Interviewer: The target is shikimate kinase from Eubacteriales: MNRHIFLIGFMGTGKSTVARELARLSGTDVCEMDEQIEADNGMSIKEIFSRYGEPRFRELETEMCRRFAELPPAVVSCGGGVAMRPENVALLKASGIVVLLKAAPETVYERVKDSDTRPLLNGQMRVDAIRDLMEQRRAAYESACDLAVDTDGKTPEEIAREILSEADGQPAKDA

The starting binder is: GKSYAELLMEFIYESFKDEIGEAKSEKELEELIEEFFAEAFKEGVTEEEKEENYEEMVKRFKEYWKEKRQ

In silico complex, binder last:
Amino acid sequence: MNRHIFLIGFMGTGKSTVARELARLSGTDVCEMDEQIEADNGMSIKEIFSRYGEPRFRELETEMCRRFAELPPAVVSCGGGVAMRPENVALLKASGIVVLLKAAPETVYERVKDSDTRPLLNGQMRVDAIRDLMEQRRAAYESACDLAVDTDGKTPEEIAREILSEADGQPAKDA
Amino acid sequence: GKSYAELLMEFIYESFKDEIGEAKSEKELEELIEEFFAEAFKEGVTEEEKEENYEEMVKRFKEYWKEKRQ
Repeated sequence: MNRHIFLIGFMGTGKSTVARELARLSGTDVCEMDEQIEADNGMSIKEIFSRYGEPRFRELETEMCRRFAELPPAVVSCGGGVAMRPENVALLKASGIVVLLKAAPETVYERVKDSDTRPLLNGQMRVDAIRDLMEQRRAAYESACDLAVDTDGKTPEEIAREILSEADGQPAKDA
Repeated sequence: GKSYAELLMEFIYESFKDEIGEAKSEKELEELIEEFFAEAFKEGVTEEEKEENYEEMVKRFKEYWKEKRQ
């Protein structure tokens, strides 16, 4: 693998699980972007926000996006807000392939309600609310990605193999 | 309809309900509120959007906490 693979998508689309499968199949490392930002700064995102505010966190996100140009290729699980800013997207596309994980709202609901980690849906969030959230982000995600993969009805391994196959078809970026 | 930030915060709020119900003090509840907004920021909610929704979310946290103690 000679370029980063950046996974973007709505929460509950399986970014972290797919990232681990991609890394296993390609023999590379996984980077959870939010965790890397915390590790680099020696404090939680809650602490970064409390001490320095939301604008500082956005600067750190952009700095992390920029830093990937100097790091060995990895599979990167991006925080949900990373792709909402065009400058981040431009930096990610310069150093790797941005992959959108797509899922139906019903699929997202099923994946998050069954989580045994700290679940984002530990209540009765309706599929309709998930649909509305996903629709409001759809244009930005579609604009940000180099390729998109439908995840409905597929295992994480099937999704990862499809990503690797489609990534081989992407022309090298520049230069 | 609701803004993206309002929908996202409602989505995240549902994941906090168990911890809200288990909070032992108003101080613990305030710490959960801070953690809630940190999660929202990871998803792209801005400081302005937090400020616009702060009073409502604090009210929801306190009302749920009171409900679970009854």

Designer: Every structure and binding outcome here is computed, not measured.

Interviewer: Binder S15 grazes target P119 and L120. Should I prioritize S15M?

Designer: Yes, predicted binding rises, making this the baseline. Methionine reaches target M11, V112, R118 and L120, probably covering greasy surface that serine is too short for.

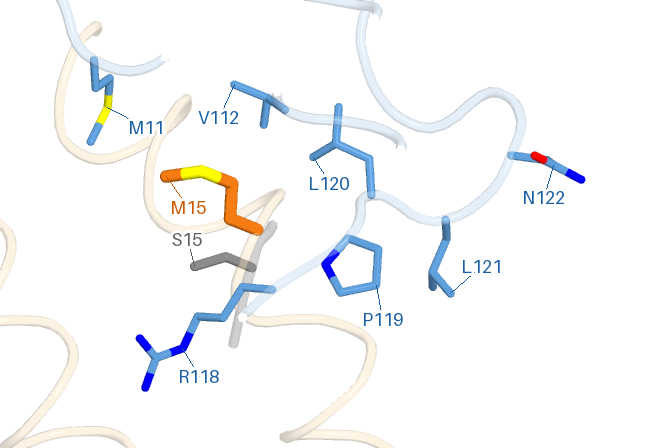
S15M near target M11, V112, R118 and L120, with the old side chain gray, the new orange and target residues blue. Throughout, dashed lines are the polar contacts of just the one model drawn; the discussion ignores those that don't recur across predictions.

Interviewer: Binder D18 touches target L121, F41 lies against target F49 and E54, and E47 hydrogen-bonds to E54 through backbone. Is D18Y+F41K+E47N beneficial?

Designer: No, it is predicted to be detrimental, with no reliable placement. Lysine may suit target F49 poorly, but the changes can't be separated.

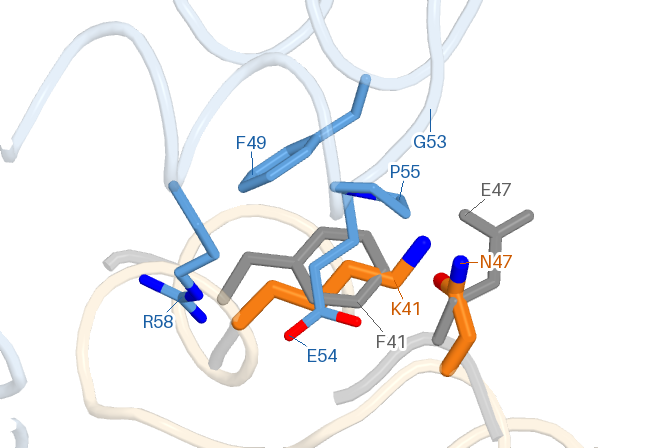
F41K+E47N beside target F49, E54 and R58.

Interviewer: Binder L7 skims target L133 and Q136, and E31 skims target K46. How would L7A+E31D+F41M change engagement?

Designer: It strengthens predicted engagement and becomes the baseline. A7 settles against target L133, D31 still skims K46, and M41 keeps phenylalanine's contacts, including a backbone hydrogen bond to target R58. Binder E14 gains a salt bridge with target R126. Smaller or more flexible side chains may seat the helices better.

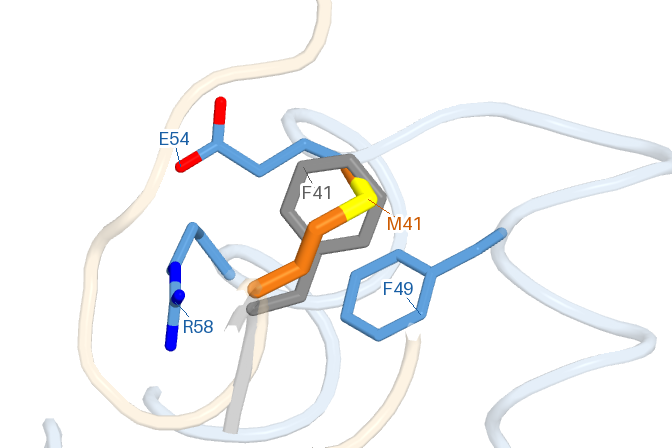
F41M beside target F49, E54 and R58.

Interviewer: Binder A7 touches target L133. Binder K42 nestles among target I45, F49 and F57 and pairs with D34, while binder E43 pairs with target R137. Is A7P+K42R+E43G worse than the baseline?

Designer: Yes, far worse in the prediction, without a credible bound arrangement. Proline and glycine can destabilize helices, glycine forfeits the salt bridge, and arginine may not fit lysine's space.

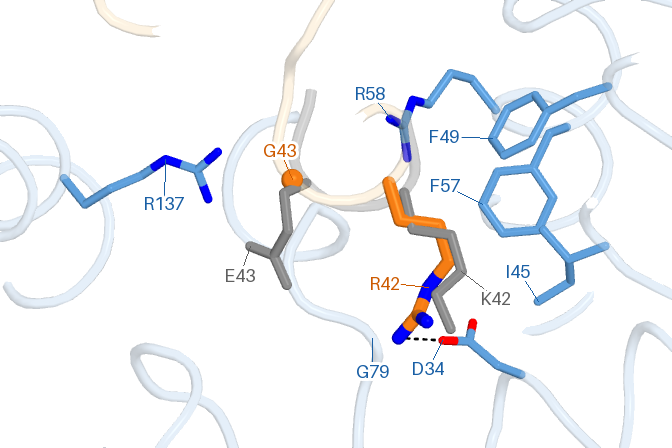
K42R+E43G among target D34, I45, F49 and R137.

Interviewer: Binder L8 brushes target M11, L133 and R137, while binder E67 has no lasting contact. Should I prioritize L8N+K42G+E67D?

Designer: No, predicted binding falls sharply and the placement is uncertain. Glycine removes both lysine's charge and its hydrocarbon stem, a plausible cause, though asparagine at 8 could contribute.

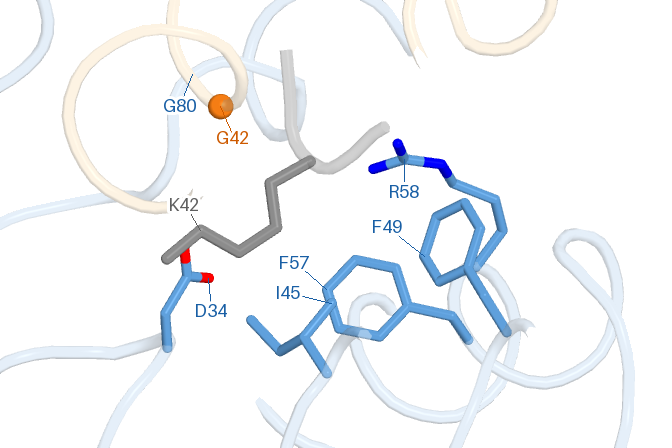
K42G near target D34, I45, F49 and F57.

Interviewer: Binder Y4 meets target L133 and Q136 and hydrogen-bonds to R137. Binder E43 pairs with that arginine, and E47 now only grazes the target around E54. Is Y4K+E43F+E47D beneficial?

Designer: No, it is computed to be detrimental. K4 retains only target Q136, and F43 keeps a backbone bond to R137 but loses the salt bridge. Those losses probably outweigh D47's hydrogen bond to the backbone of target E54.

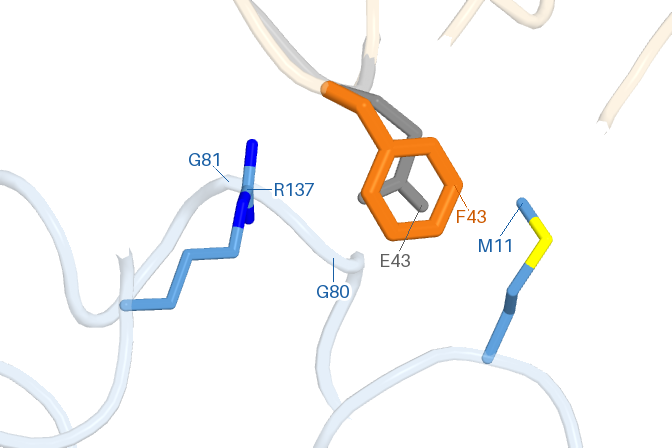
E43F beside target M11, G80 and R137.

Interviewer: Binder I12 rests against target M11. How would I12Y change engagement?

Designer: It weakens predicted engagement. Tyrosine still touches M11, but the binder shifts and its F11 loses target V108 and V112. The larger ring may be awkward in this setting.

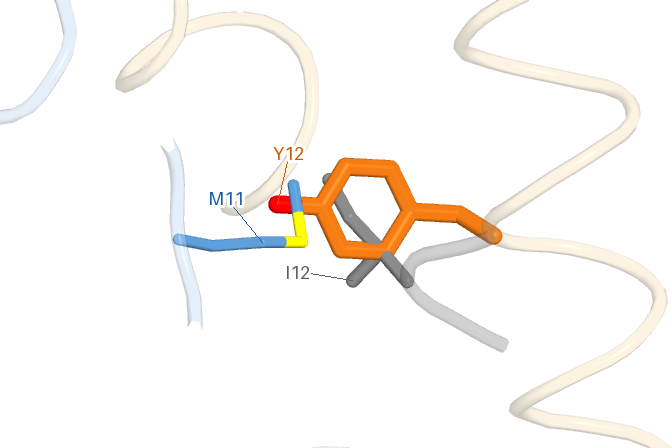
I12Y beside target M11.

Interviewer: Binder Y4 still hydrogen-bonds to target R137, while binder K50 and E52 have no stable contacts. Is Y4F+K50M+E52K worse than the baseline?

Designer: No, it is predicted to be better, and becomes the baseline. F4 lies against target L133, Q136 and R137, suggesting the hydroxyl is dispensable. M50 reaches target F49 and E54, while K52 stays unengaged. Added nonpolar contact is a likely, but unisolated, explanation.

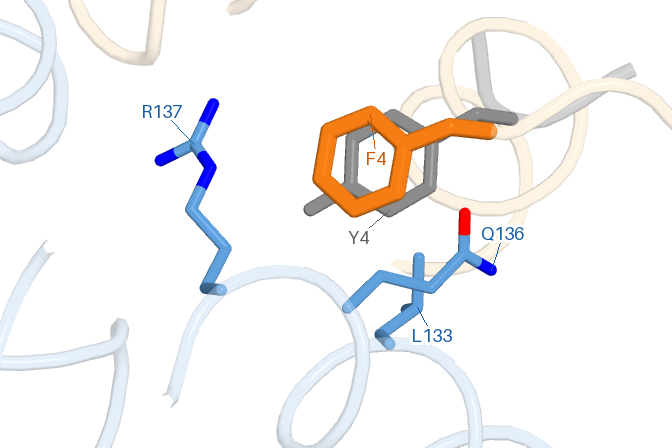
Y4F beside target L133, Q136 and R137.

Interviewer: Binder E14 pairs with target R126, V45's backbone bonds to target R58, and M50 covers target F49 and E54. Should I prioritize E14K+V45K+M50A?

Designer: No, predicted binding drops steeply, with no dependable docking. Both lysines would put positive charge near target arginines, and alanine gives up methionine's reach.

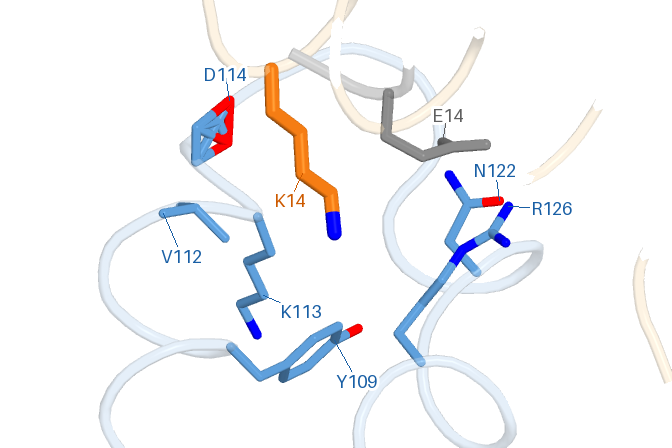
E14K, laid onto the earlier design's pose, near target V112, K113 and R126.

Interviewer: Binder F4 lies along target L133, Q136 and R137. Binder E43 now touches target M11 and bonds to R137 through backbone. Is F4Q+E43Y beneficial?

Designer: No, the prediction is detrimental. Q4 hydrogen-bonds to target Q136 and R137 but loses L133, while Y43 keeps the backbone bond and adds target G80. Polar bonds may not replace a ring on leucine, or position 43 may prefer an acid.

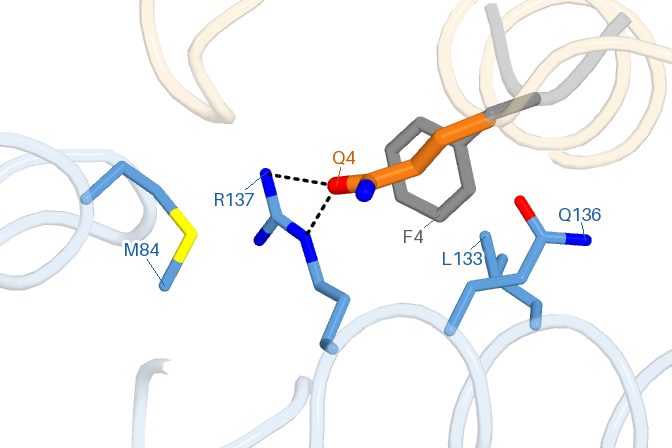
F4Q beside target L133, Q136 and R137.

Interviewer: Binder A7 touches target L133, and binder E34 and A38 touch target K46. How would A7L+E34Y+A38F change engagement?

Designer: It greatly weakens predicted engagement. L7 adds target D132 and Q136, Y34 stays on K46, and F38 adds I45 and F49. But the binder moves, its F11 losing target F10 and V112. The extra bulk probably disturbs the fit.

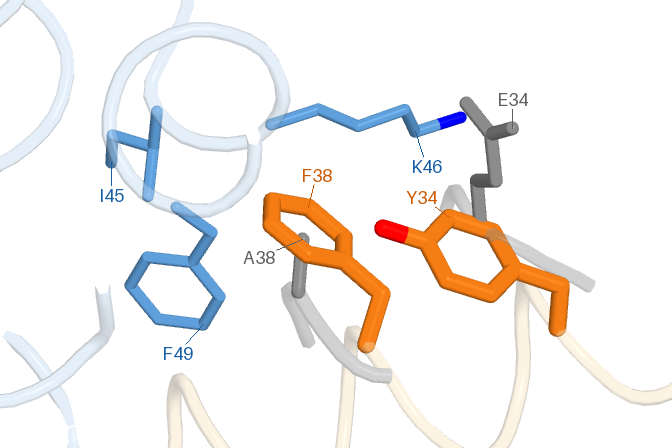
A38F+E34Y beside target I45, K46 and F49.

Interviewer: Binder E10 has no persistent contact, and I12 touches target M11. Is E10D+I12Y worse than the baseline?

Designer: No, it is predicted to be better, and becomes the baseline. D10 stays unengaged and Y12 keeps M11. Binder K2 and D31 gain backbone bonds to target Q136 and K46, and binder L8 meets target L133. Since I12Y alone fared worse earlier, either E10D or the intervening changes may matter; the local contacts don't say which.

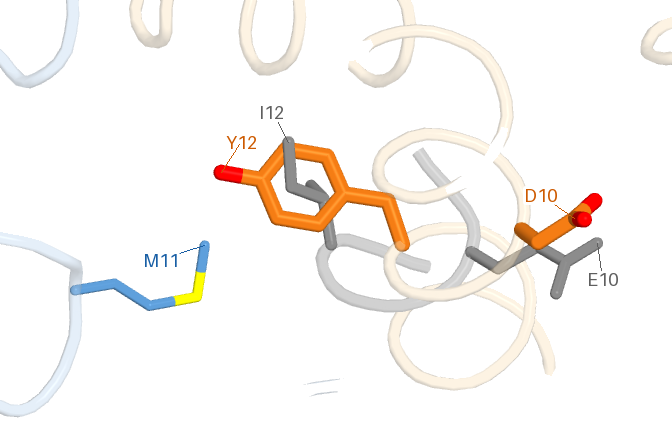
I12Y+E10D, with target M11 drawn.

Interviewer: Binder N53, M57 and E63, in the third helix, make no steady contact. Should I prioritize N53F+M57I+E63D?

Designer: There's no particular reason to. Predicted binding is about the same, so the baseline stays. The replacements don't engage the target either.

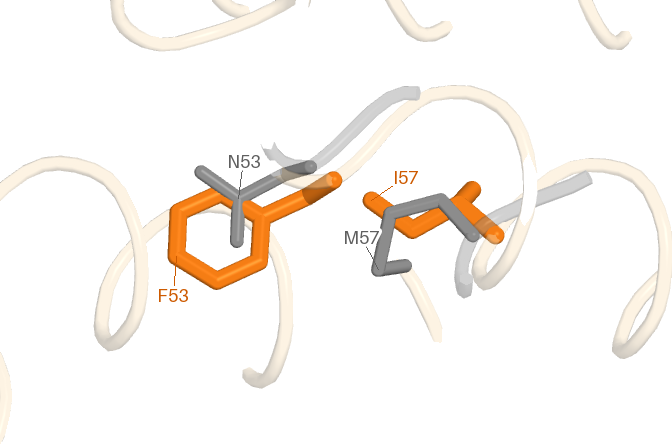
N53F+M57I, with no target residue close enough to draw.

Interviewer: Binder E56 and R60 are similarly unengaged. Is N53F+E56D+R60K beneficial?

Designer: No, it is predicted to be strongly detrimental. None of the replacements engages the target, yet binder K2 loses target Q136, and binder E34 and F37 lose target F49. N53F was tolerated in other company, so the other changes or the combination may unsettle the fold. Direct contacts don't explain it.

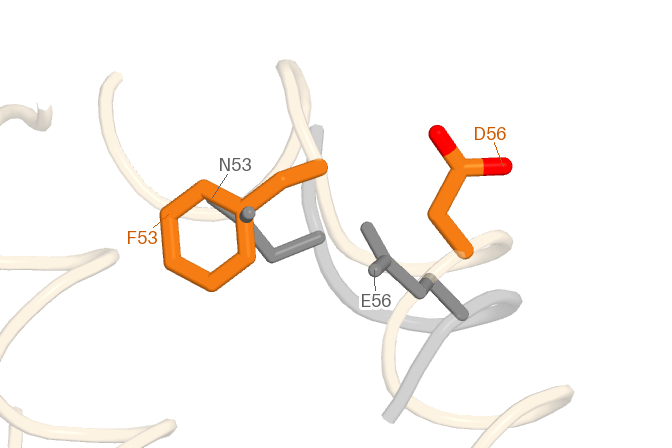
N53F+E56D, with no target residue close enough to draw.

Interviewer: Binder A7 and L8 rest on target L133. Binder E34 touches target K46 and F49 and hydrogen-bonds to S50. How would A7S+L8A+E34D change engagement?

Designer: It weakens predicted engagement by a wide margin. S7 and A8 only graze target L133, and binder D34 only skims K46. Lost nonpolar cover and shorter reach probably loosen both helices.

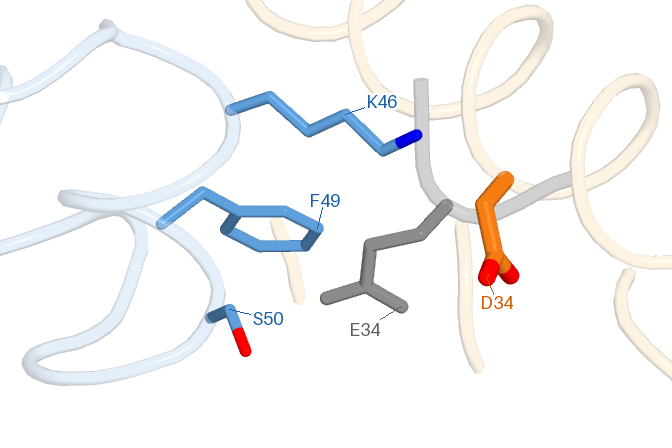
E34D beside target K46, F49 and S50.

Interviewer: Binder F16 has no lasting contact in this baseline. Is F16K worse?

Designer: No, it is predicted to be about equivalent, and the baseline stays. Lysine is also unengaged, which may explain the tolerance, though binder F11 loses target M11 and binder E34 loses target F49.

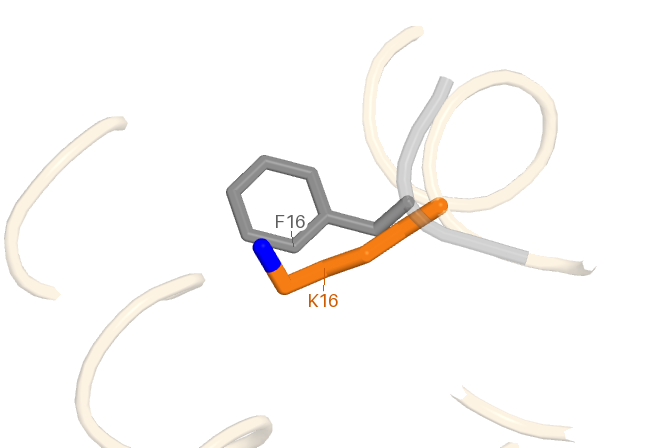
F16K, with no target residue close enough to draw.

Interviewer: Which candidate is best overall?

Designer: The one carrying Y4F+L7A+E10D+I12Y+S15M+E31D+F41M+K50M+E52K, with a confident modelled interface and far better predicted binding than the start.

Its sequence is: GKSFAEALMDFYYEMFKDEIGEAKSEKELEDLIEEFFAEAMKEGVTEEEMEKNYEEMVKRFKEYWKEKRQ

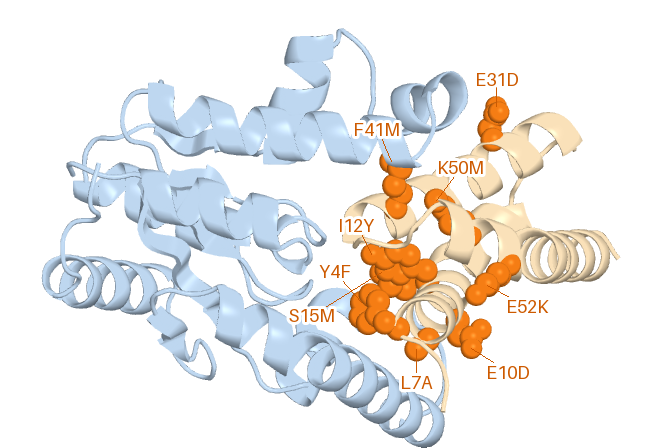
The final complex, target pale blue and binder pale orange, with side chains that differ from the start as orange spheres.

Interviewer: What does this target want from a binder?

Designer: The predictions favor nonpolar cover on two patches. Around target L133 and M11, that means a ring at binder position 4, alanine at 7, leucine at 8 and phenylalanine at 11. Methionine at 15 is the only gain isolated to one change, though its contacts fade later. Around target F49, they favor F37, a small A38, and methionines at 41 and 50, with glutamate at 34 reaching target S50.

They also favor keeping binder K42 and E43, whose backbone bonds reach target G81 and R137, and the bonds from binder M41 and V45 to target R58.

Candidates fare worse with helix breakers, lysines near target arginines, polar residues at 4, or added bulk at 7, 34 and 38. Those cautions come from combined changes, and even conservative changes away from the interface can lower predicted binding.